# Fitting a nanobody to PurS, swap by swap

A phenylalanine sits on a strand of PurS, offering a binder both a place to rest a side chain and a backbone to hydrogen-bond with. PurS is a subunit of phosphoribosylformylglycinamidine synthase, an enzyme of purine biosynthesis, and this version comes from candidate-phyla bacteria.

The target sequence: MSGYLVKVLVEPRPGLLDPEGQAIERAIQELGLPEAHETSVGKLISFKLPGGSLEEVRERANWIGQKLLANPVIERFSLEVEAL

The starting binder, a 126-residue nanobody: QVQLVESGGGSVQAGGSLRLSCAASGNTLNILTMGWFRQAPGKEREGVAALGVLDRKTYYADSVKGRFTVSLDNAKNTVYLQMNSLKPEDTALYYCAATKDYVGGGALDKDEYDYWGQGTQVTVSA

Modelled complex:
């Protein structure tokens, strides 16, 4: 059976408050990297889909990202799709 | 590793039309959003029009709605900006931009974009 592995990376939009990112950034700086900046925390959501083509699966994954996985007001997402 | 090259700029009289092109090359498979921005002398770069590559949703600044149309030719990896009913205030350096992210309502925010072209000049005379 042909199939695809879909990875959706969901991140906060630039410039929005990210308390978890701020806490992790402080911890990175305290480990000895004081120049660390613009730290962001996101989610990687992966799943498999059947499909006839990469293009079809990418379009379906984009729809899932829009409808379910990312809050369009505060988040953005990117896609990676691989054939299995 | 994405290169964007704009073309089609020039001088026109008010009321005229121009079509800008932005050819994308390199590793373009993961690009989800492309847009057009402009910068007039002494002003900040502002979003003009943008398009979602996979869903073809379009976004326009209020100042250009009804006059400008953004479109995509996937086979040529080329985004177009058709500019009609041009006004002197449309005079600017126009930039093409791209990002791997689906950005939705943020599509006219320059901070969402990773890749930028060199710009093409549009001059509209009274």

The structures and binding changes described here all come from computer prediction, and none is measured. Numbering runs sequentially along each chain, without an antibody scheme.

The phenylalanine is the target's Phe77, and the nanobody's CDR3 loop lies against its strand. To one side, a target helix presents Arg58, Asn62 and Gln66 to the binder. Elsewhere, the target's Arg13 and Arg76 meet acidic CDR3 residues. Each mutant is built from, and compared with, the best design so far.

## 1. Asn30 to Ser and Asp111 to Glu

Swapping the binder's Asn30 to Ser and Asp111 to Glu leaves predicted affinity about the same. Both lie at the fringe. In CDR1, Asn30 grazes the target's Arg58 and Leu79, while serine reaches only Arg58. In CDR3, either acid just brushes the target's Pro14. The binder's Leu29 and Asp109 pick up contacts with Arg58 and Arg13, respectively, to no clear benefit. The starting design stays.

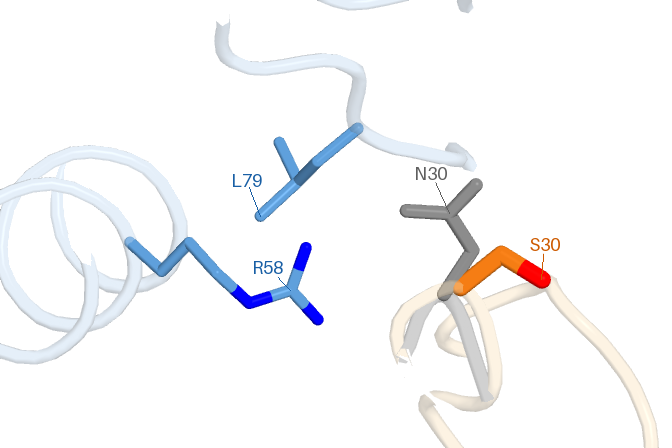
Asn30 to Ser near Arg58 and Leu79, with the old side chain in gray, the new one in orange and target residues in blue. Each close-up shows one of several predicted models, with close polar atoms joined by dashes; a bond that most other predictions lack is treated as absent in the text.

## 2. Glu112 to Ile

With Glu112 to Ile in CDR3, predicted affinity hardly moves. Glutamate forms salt bridges with the target's Arg13 and Arg76 and rests against Pro14. Isoleucine keeps only the proline contact. An unfavorable approach between the binder's Asp101 and the target's Glu11 also disappears, which may offset the loss. Alternatively, these salt bridges may be worth little. Glu112 stays.

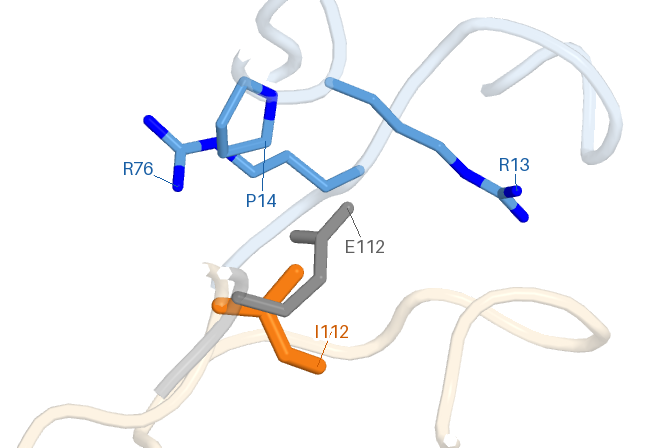
Glu112 to Ile beside the target's Arg13, Pro14 and Arg76.

## 3. Leu54 to Phe and Tyr102 to Lys

This mutant combines the binder's Leu54 to Phe with Tyr102 to Lys, and predicted affinity is lower. Leu54, in CDR2, normally leans on the target's Arg58 and Asn62. Tyr102, in CDR3, lies against Gln66 and Phe77 and shares a backbone hydrogen bond with the latter. The mutant has no reliable placement on the target, so the added bulk and the added charge cannot be judged separately. Both are dropped.

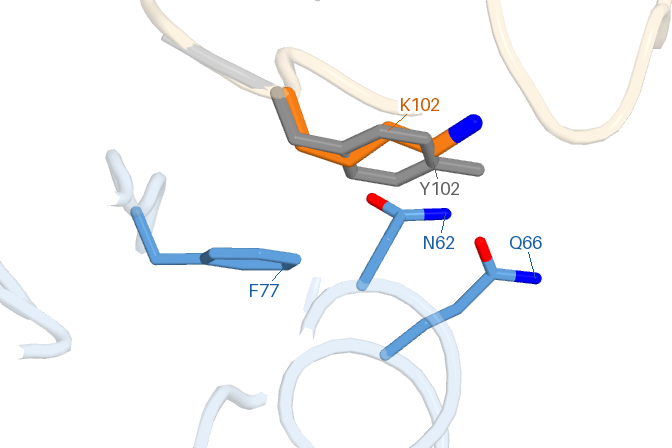
Tyr102 to Lys, with the target's Asn62, Gln66 and Phe77.

## 4. Lys57 to Arg

Lys57 to Arg, in CDR2, makes no real difference to predicted affinity. Both side chains are long and positive, and both only skim the target's Gln66. A conservative swap at the rim has little to change, and the lysine remains.

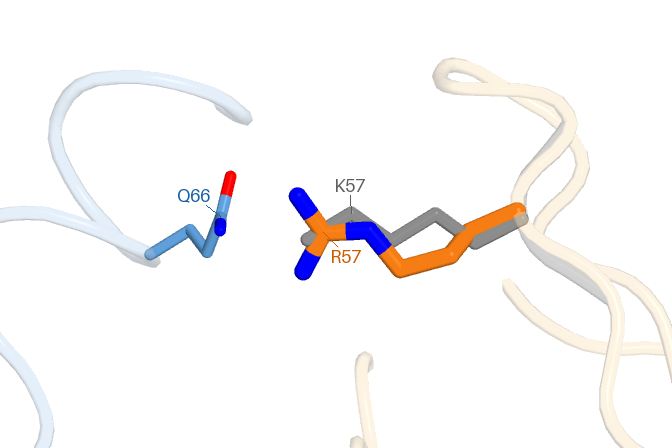
Lys57 to Arg near the target's Gln66.

## 5. Glu112 to His

Predicted affinity is lower when the binder's Glu112 goes to His. Like isoleucine, histidine keeps contact with the target's Pro14 and gives up the salt bridges to Arg13 and Arg76. Since isoleucine is tolerated, losing those bridges is unlikely to be the whole story, and the contacts do not settle the difference. The swap is set aside.

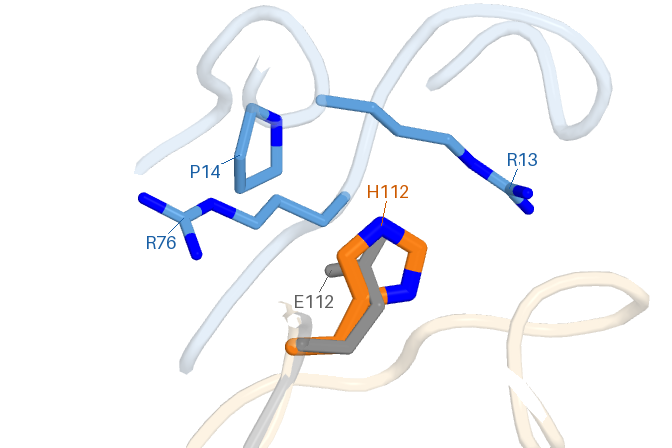
Glu112 to His among the target's Arg13, Pro14 and Arg76.

## 6. Tyr102 to Arg

The binder's Tyr102 to Arg gives a much lower predicted affinity. Tyrosine fits against the target's Gln66 and Phe77, whereas the arginine mutant cannot be positioned with confidence. Together with the lysine mutant, this suggests that a long, positive side chain is a poor match for the space between helix and strand. Tyr102 stays.

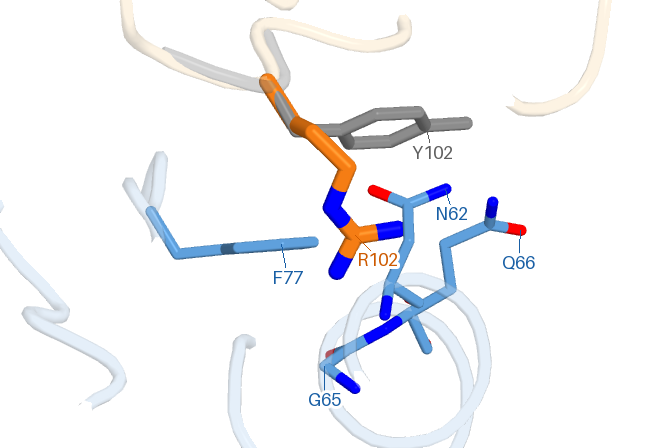
Tyr102 to Arg, laid onto the earlier design's pose, with the target's Asn62, Gly65, Gln66 and Phe77.

## 7. Leu32 to Asp

After Leu32 to Asp in CDR1, predicted affinity falls sharply. Leu32 meets the target's Leu79 in a simple hydrophobic pairing, and with aspartate no dependable pose emerges. Pressing a carboxylate against leucine would strip away its water without supplying a polar partner, a likely reason for the drop. The leucine is kept.

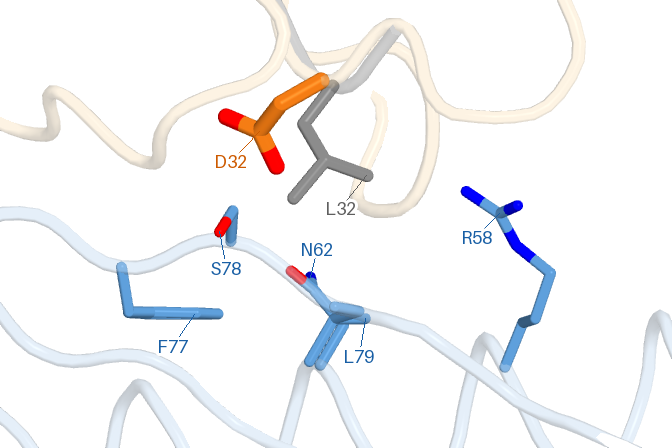
Leu32 to Asp, laid onto the earlier design's pose, with the target's Arg58, Asn62, Phe77, Ser78 and Leu79.

## 8. Leu29 to Phe and Tyr102 to Asn

Pairing Leu29 to Phe in CDR1 with Tyr102 to Asn in CDR3 yields a higher predicted affinity. Phe29 retains leucine's contact with the target's Leu54 and its backbone hydrogen bond to Arg58, and now rests against that arginine too.

Asn102 preserves the backbone bond and contact with Phe77. Where tyrosine leans on Gln66, the small amide hydrogen-bonds to both Asn62 and Gln66, a natural match for two side chains that are amides themselves. The binder's Asp101 also settles against Phe77. Either swap could be responsible, and both enter the best design so far.

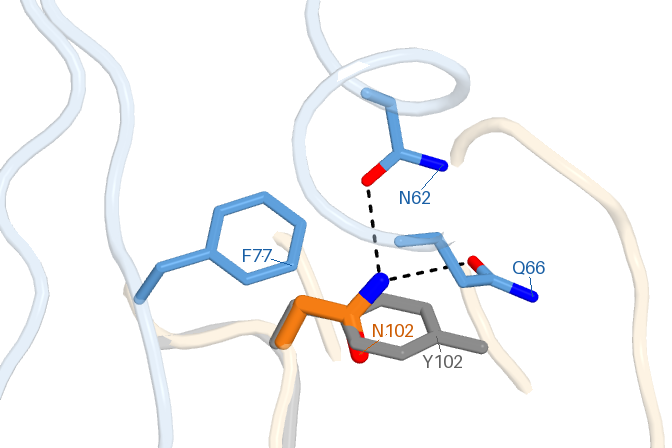
Tyr102 to Asn beside the target's Asn62, Gln66 and Phe77.

## 9. Phe29 to Tyr

Taking the binder's Phe29 to Tyr leaves predicted affinity essentially level. The ring keeps its contacts with the target's Leu54 and Arg58, the backbone bond survives, and another hydrogen bond to Arg58 appears. Such a bond may do little more than replace one to water. Phe29 is retained.

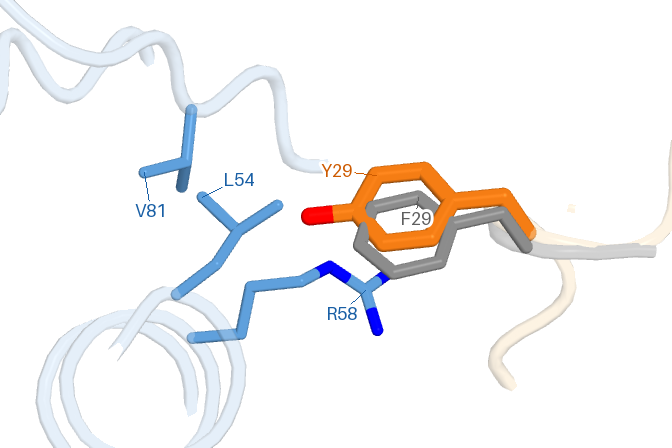
Phe29 to Tyr, with the target's Leu54, Arg58 and Val81.

## 10. Phe29 to Ser and Asn102 to Tyr

The binder's Phe29 to Ser, together with Asn102 to Tyr, lowers predicted affinity. Serine holds the backbone bond to the target's Arg58 but loses the ring's packing against Leu54 and Arg58. Tyrosine contacts Phe77 and hydrogen-bonds to Gln66, yet misses Asn62, and the binder's Asp101 slips off Phe77. With two sites disturbed, the blame cannot be divided. Neither swap goes forward.

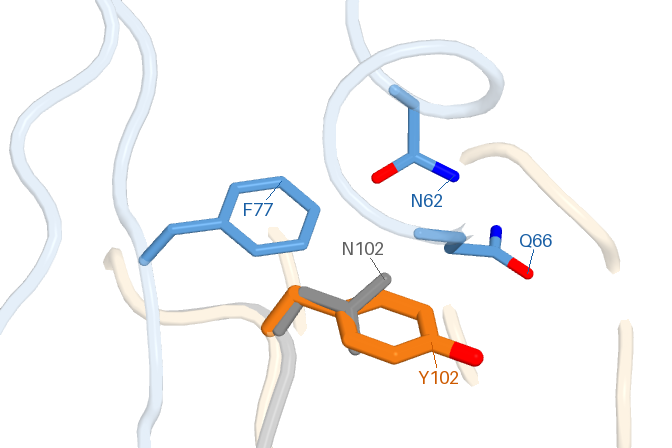
Asn102 to Tyr next to the target's Asn62, Gln66 and Phe77.

## 11. Gly105 to Asp

Predicted affinity is higher with Gly105 to Asp in CDR3. Glycine makes only glancing contact with the target's Arg13 and Pro72. Aspartate nestles against Pro72 and Val73 and forms a backbone-to-backbone hydrogen bond with Pro72, while the binder's Glu112 closes in on Arg13.

The new acid makes no salt bridge. Replacing flexible glycine may instead steady the loop in a shape that suits the target. This mutant becomes the best design so far.

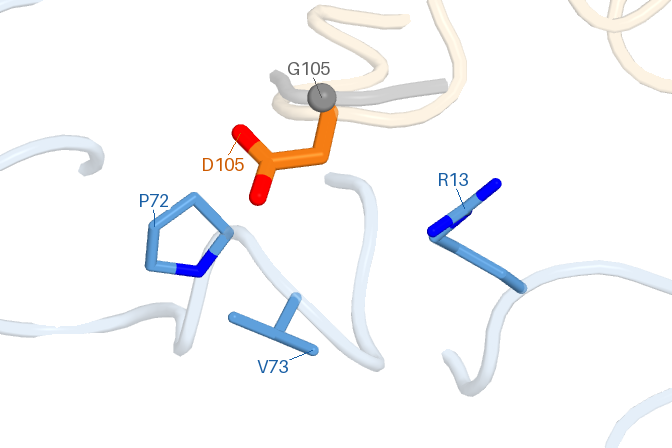
Gly105 to Asp, with the target's Arg13, Pro72 and Val73.

## 12. Val103 to Tyr

Val103 to Tyr, also in CDR3, sends predicted affinity far lower. Valine lightly touches the target's Arg13, Pro72, Glu75 and Arg76, while the tyrosine mutant finds no convincing pose. Light contacts on several sides may mark a confined space with no room for a large ring. Valine stays.

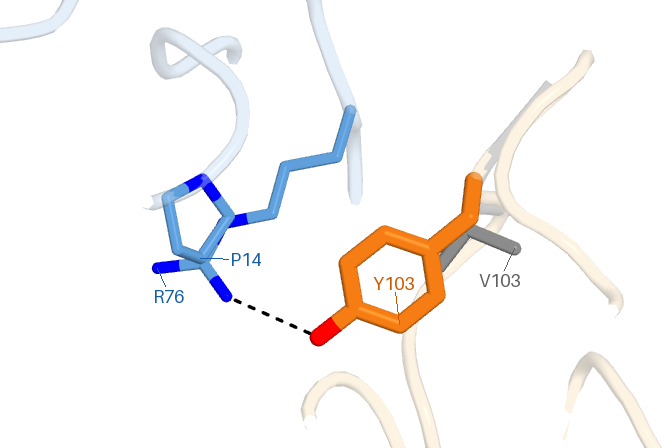
Val103 to Tyr near the target's Pro14 and Arg76.

## 13. Leu54 to Gln

For the binder's Leu54 to Gln, predicted affinity is much lower. Glutamine still lies against the target's Arg58 and Asn62, and even adds a hydrogen bond to the backbone of Glu59, so the contacts alone do not explain the loss. Perhaps leucine's compact, nonpolar shape fits this patch in a way that a polar amide cannot. The swap is discarded.

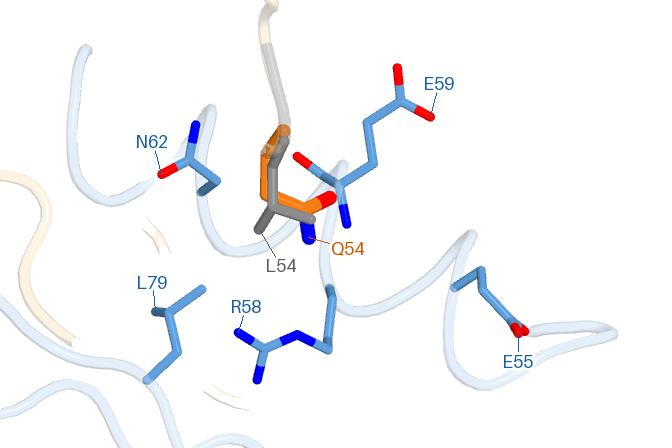
Leu54 to Gln on the binder, with the target's Glu55, Arg58, Glu59, Asn62 and Leu79.

## 14. Asp101 to Tyr

Changing Asp101 to Tyr in CDR3 raises predicted affinity. Aspartate touches the target's Arg76 and Phe77 and forms a salt bridge with Arg76. Tyrosine gives up the bridge but spreads across Glu11, Arg76, Phe77 and Ser78, hydrogen-bonding to Glu11. The binder's Lys100 also regains contact with Ser78.

A broad, neutral ring with a hydrogen-bond donor seems to suit this mixed-charge surface better than a short acid. Tyr101 joins the best design so far.

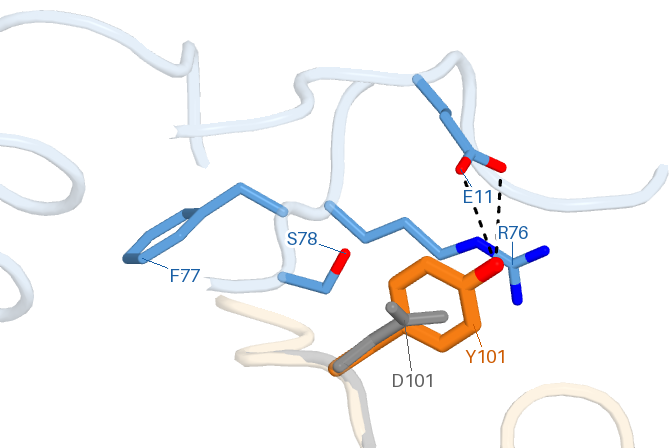
Asp101 to Tyr beside the target's Glu11, Arg76, Phe77 and Ser78.

## 15. Phe29 to Leu and Asn30 to Ser

With Phe29 to Leu and Asn30 to Ser in CDR1, predicted affinity is about unchanged. Leucine keeps the backbone bond to the target's Arg58 but loses the packing against Leu54 and Arg58. Serine grazes Arg58 and no longer reaches Leu79. The ring appears dispensable here, hinting that Asn102 matters more in mutant 8, though the surrounding design has since changed. Neither swap is adopted.

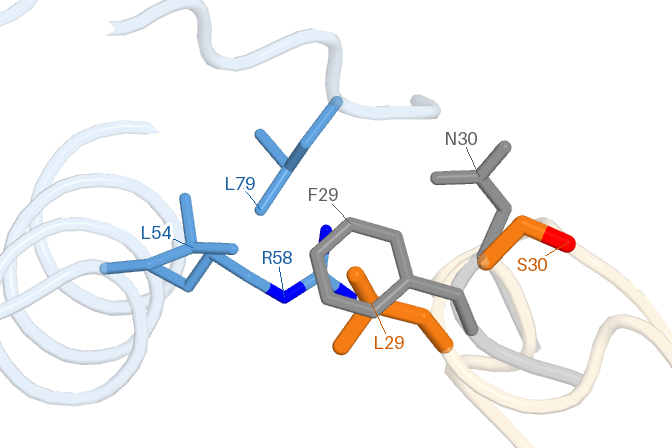
Phe29 to Leu and Asn30 to Ser, with the target's Leu54, Arg58 and Leu79.

## 16. Asn30 to Ser

On its own, the binder's Asn30 to Ser has no appreciable effect on predicted affinity. The faint contact with the target's Leu79 goes, the one with Arg58 remains, and the binder's Asp55 recovers a hydrogen bond to Gln66. This also makes it unlikely that serine masks a loss in the previous mutant. Asn30 stays.

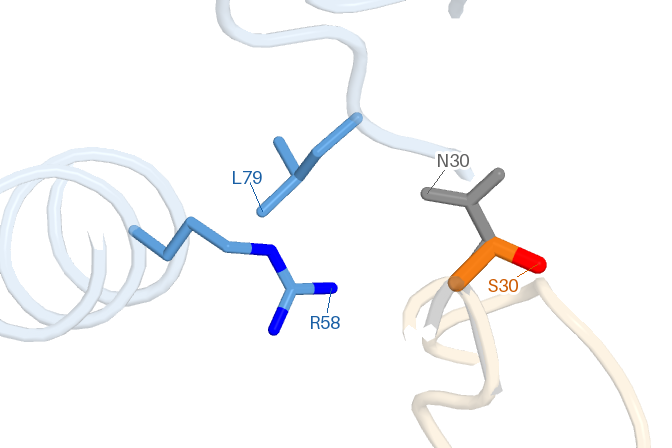
Asn30 to Ser near the target's Arg58 and Leu79.

## What PurS wants from a binder

The best design overall is mutant 14, carrying Leu29 to Phe, Asp101 to Tyr, Tyr102 to Asn and Gly105 to Asp. Its predicted affinity is much higher than the starting nanobody's, and its modelled interface is moderately confident.

The final sequence: QVQLVESGGGSVQAGGSLRLSCAASGNTFNILTMGWFRQAPGKEREGVAALGVLDRKTYYADSVKGRFTVSLDNAKNTVYLQMNSLKPEDTALYYCAATKYNVGDGALDKDEYDYWGQGTQVTVSA

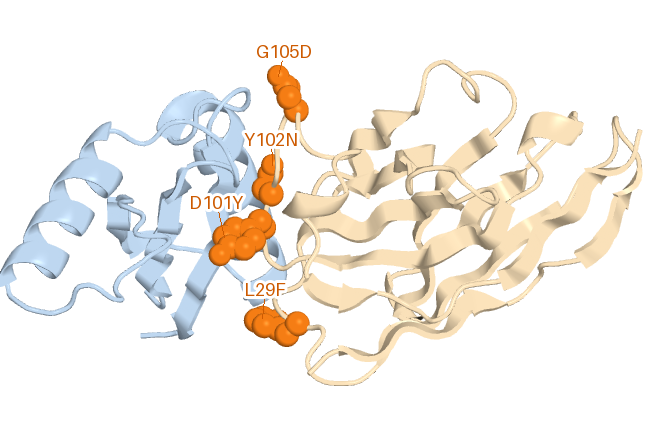
The final complex, with the target in pale blue, the binder in pale orange and side chains that differ from the start as orange spheres.

The predictions favor a CDR3 fitted closely to the target's Phe77 strand. Binder position 101 prefers tyrosine, covering the strand and bonding to Glu11. At 102, a small amide can reach the target's Asn62 and Gln66 while the backbone holds Phe77, although that swap is never tested alone. Aspartate at 105 improves on glycine, apparently through backbone bonding and fit against Pro72 and Val73.

The binder's two leucines are worth preserving: Leu32 against the target's Leu79, and Leu54 against Arg58 and Asn62. Position 29 accepts phenylalanine, tyrosine or leucine, each with a backbone bond to Arg58. The binder's Asp109 and Glu112 pair with target arginines, though isoleucine can stand in at 112, and positions 30, 57 and 111 tolerate conservative swaps.

The predictions argue against an acid at binder position 32, a polar amide at 54, a long positive side chain at 102, a bulky ring at 103 and histidine at 112.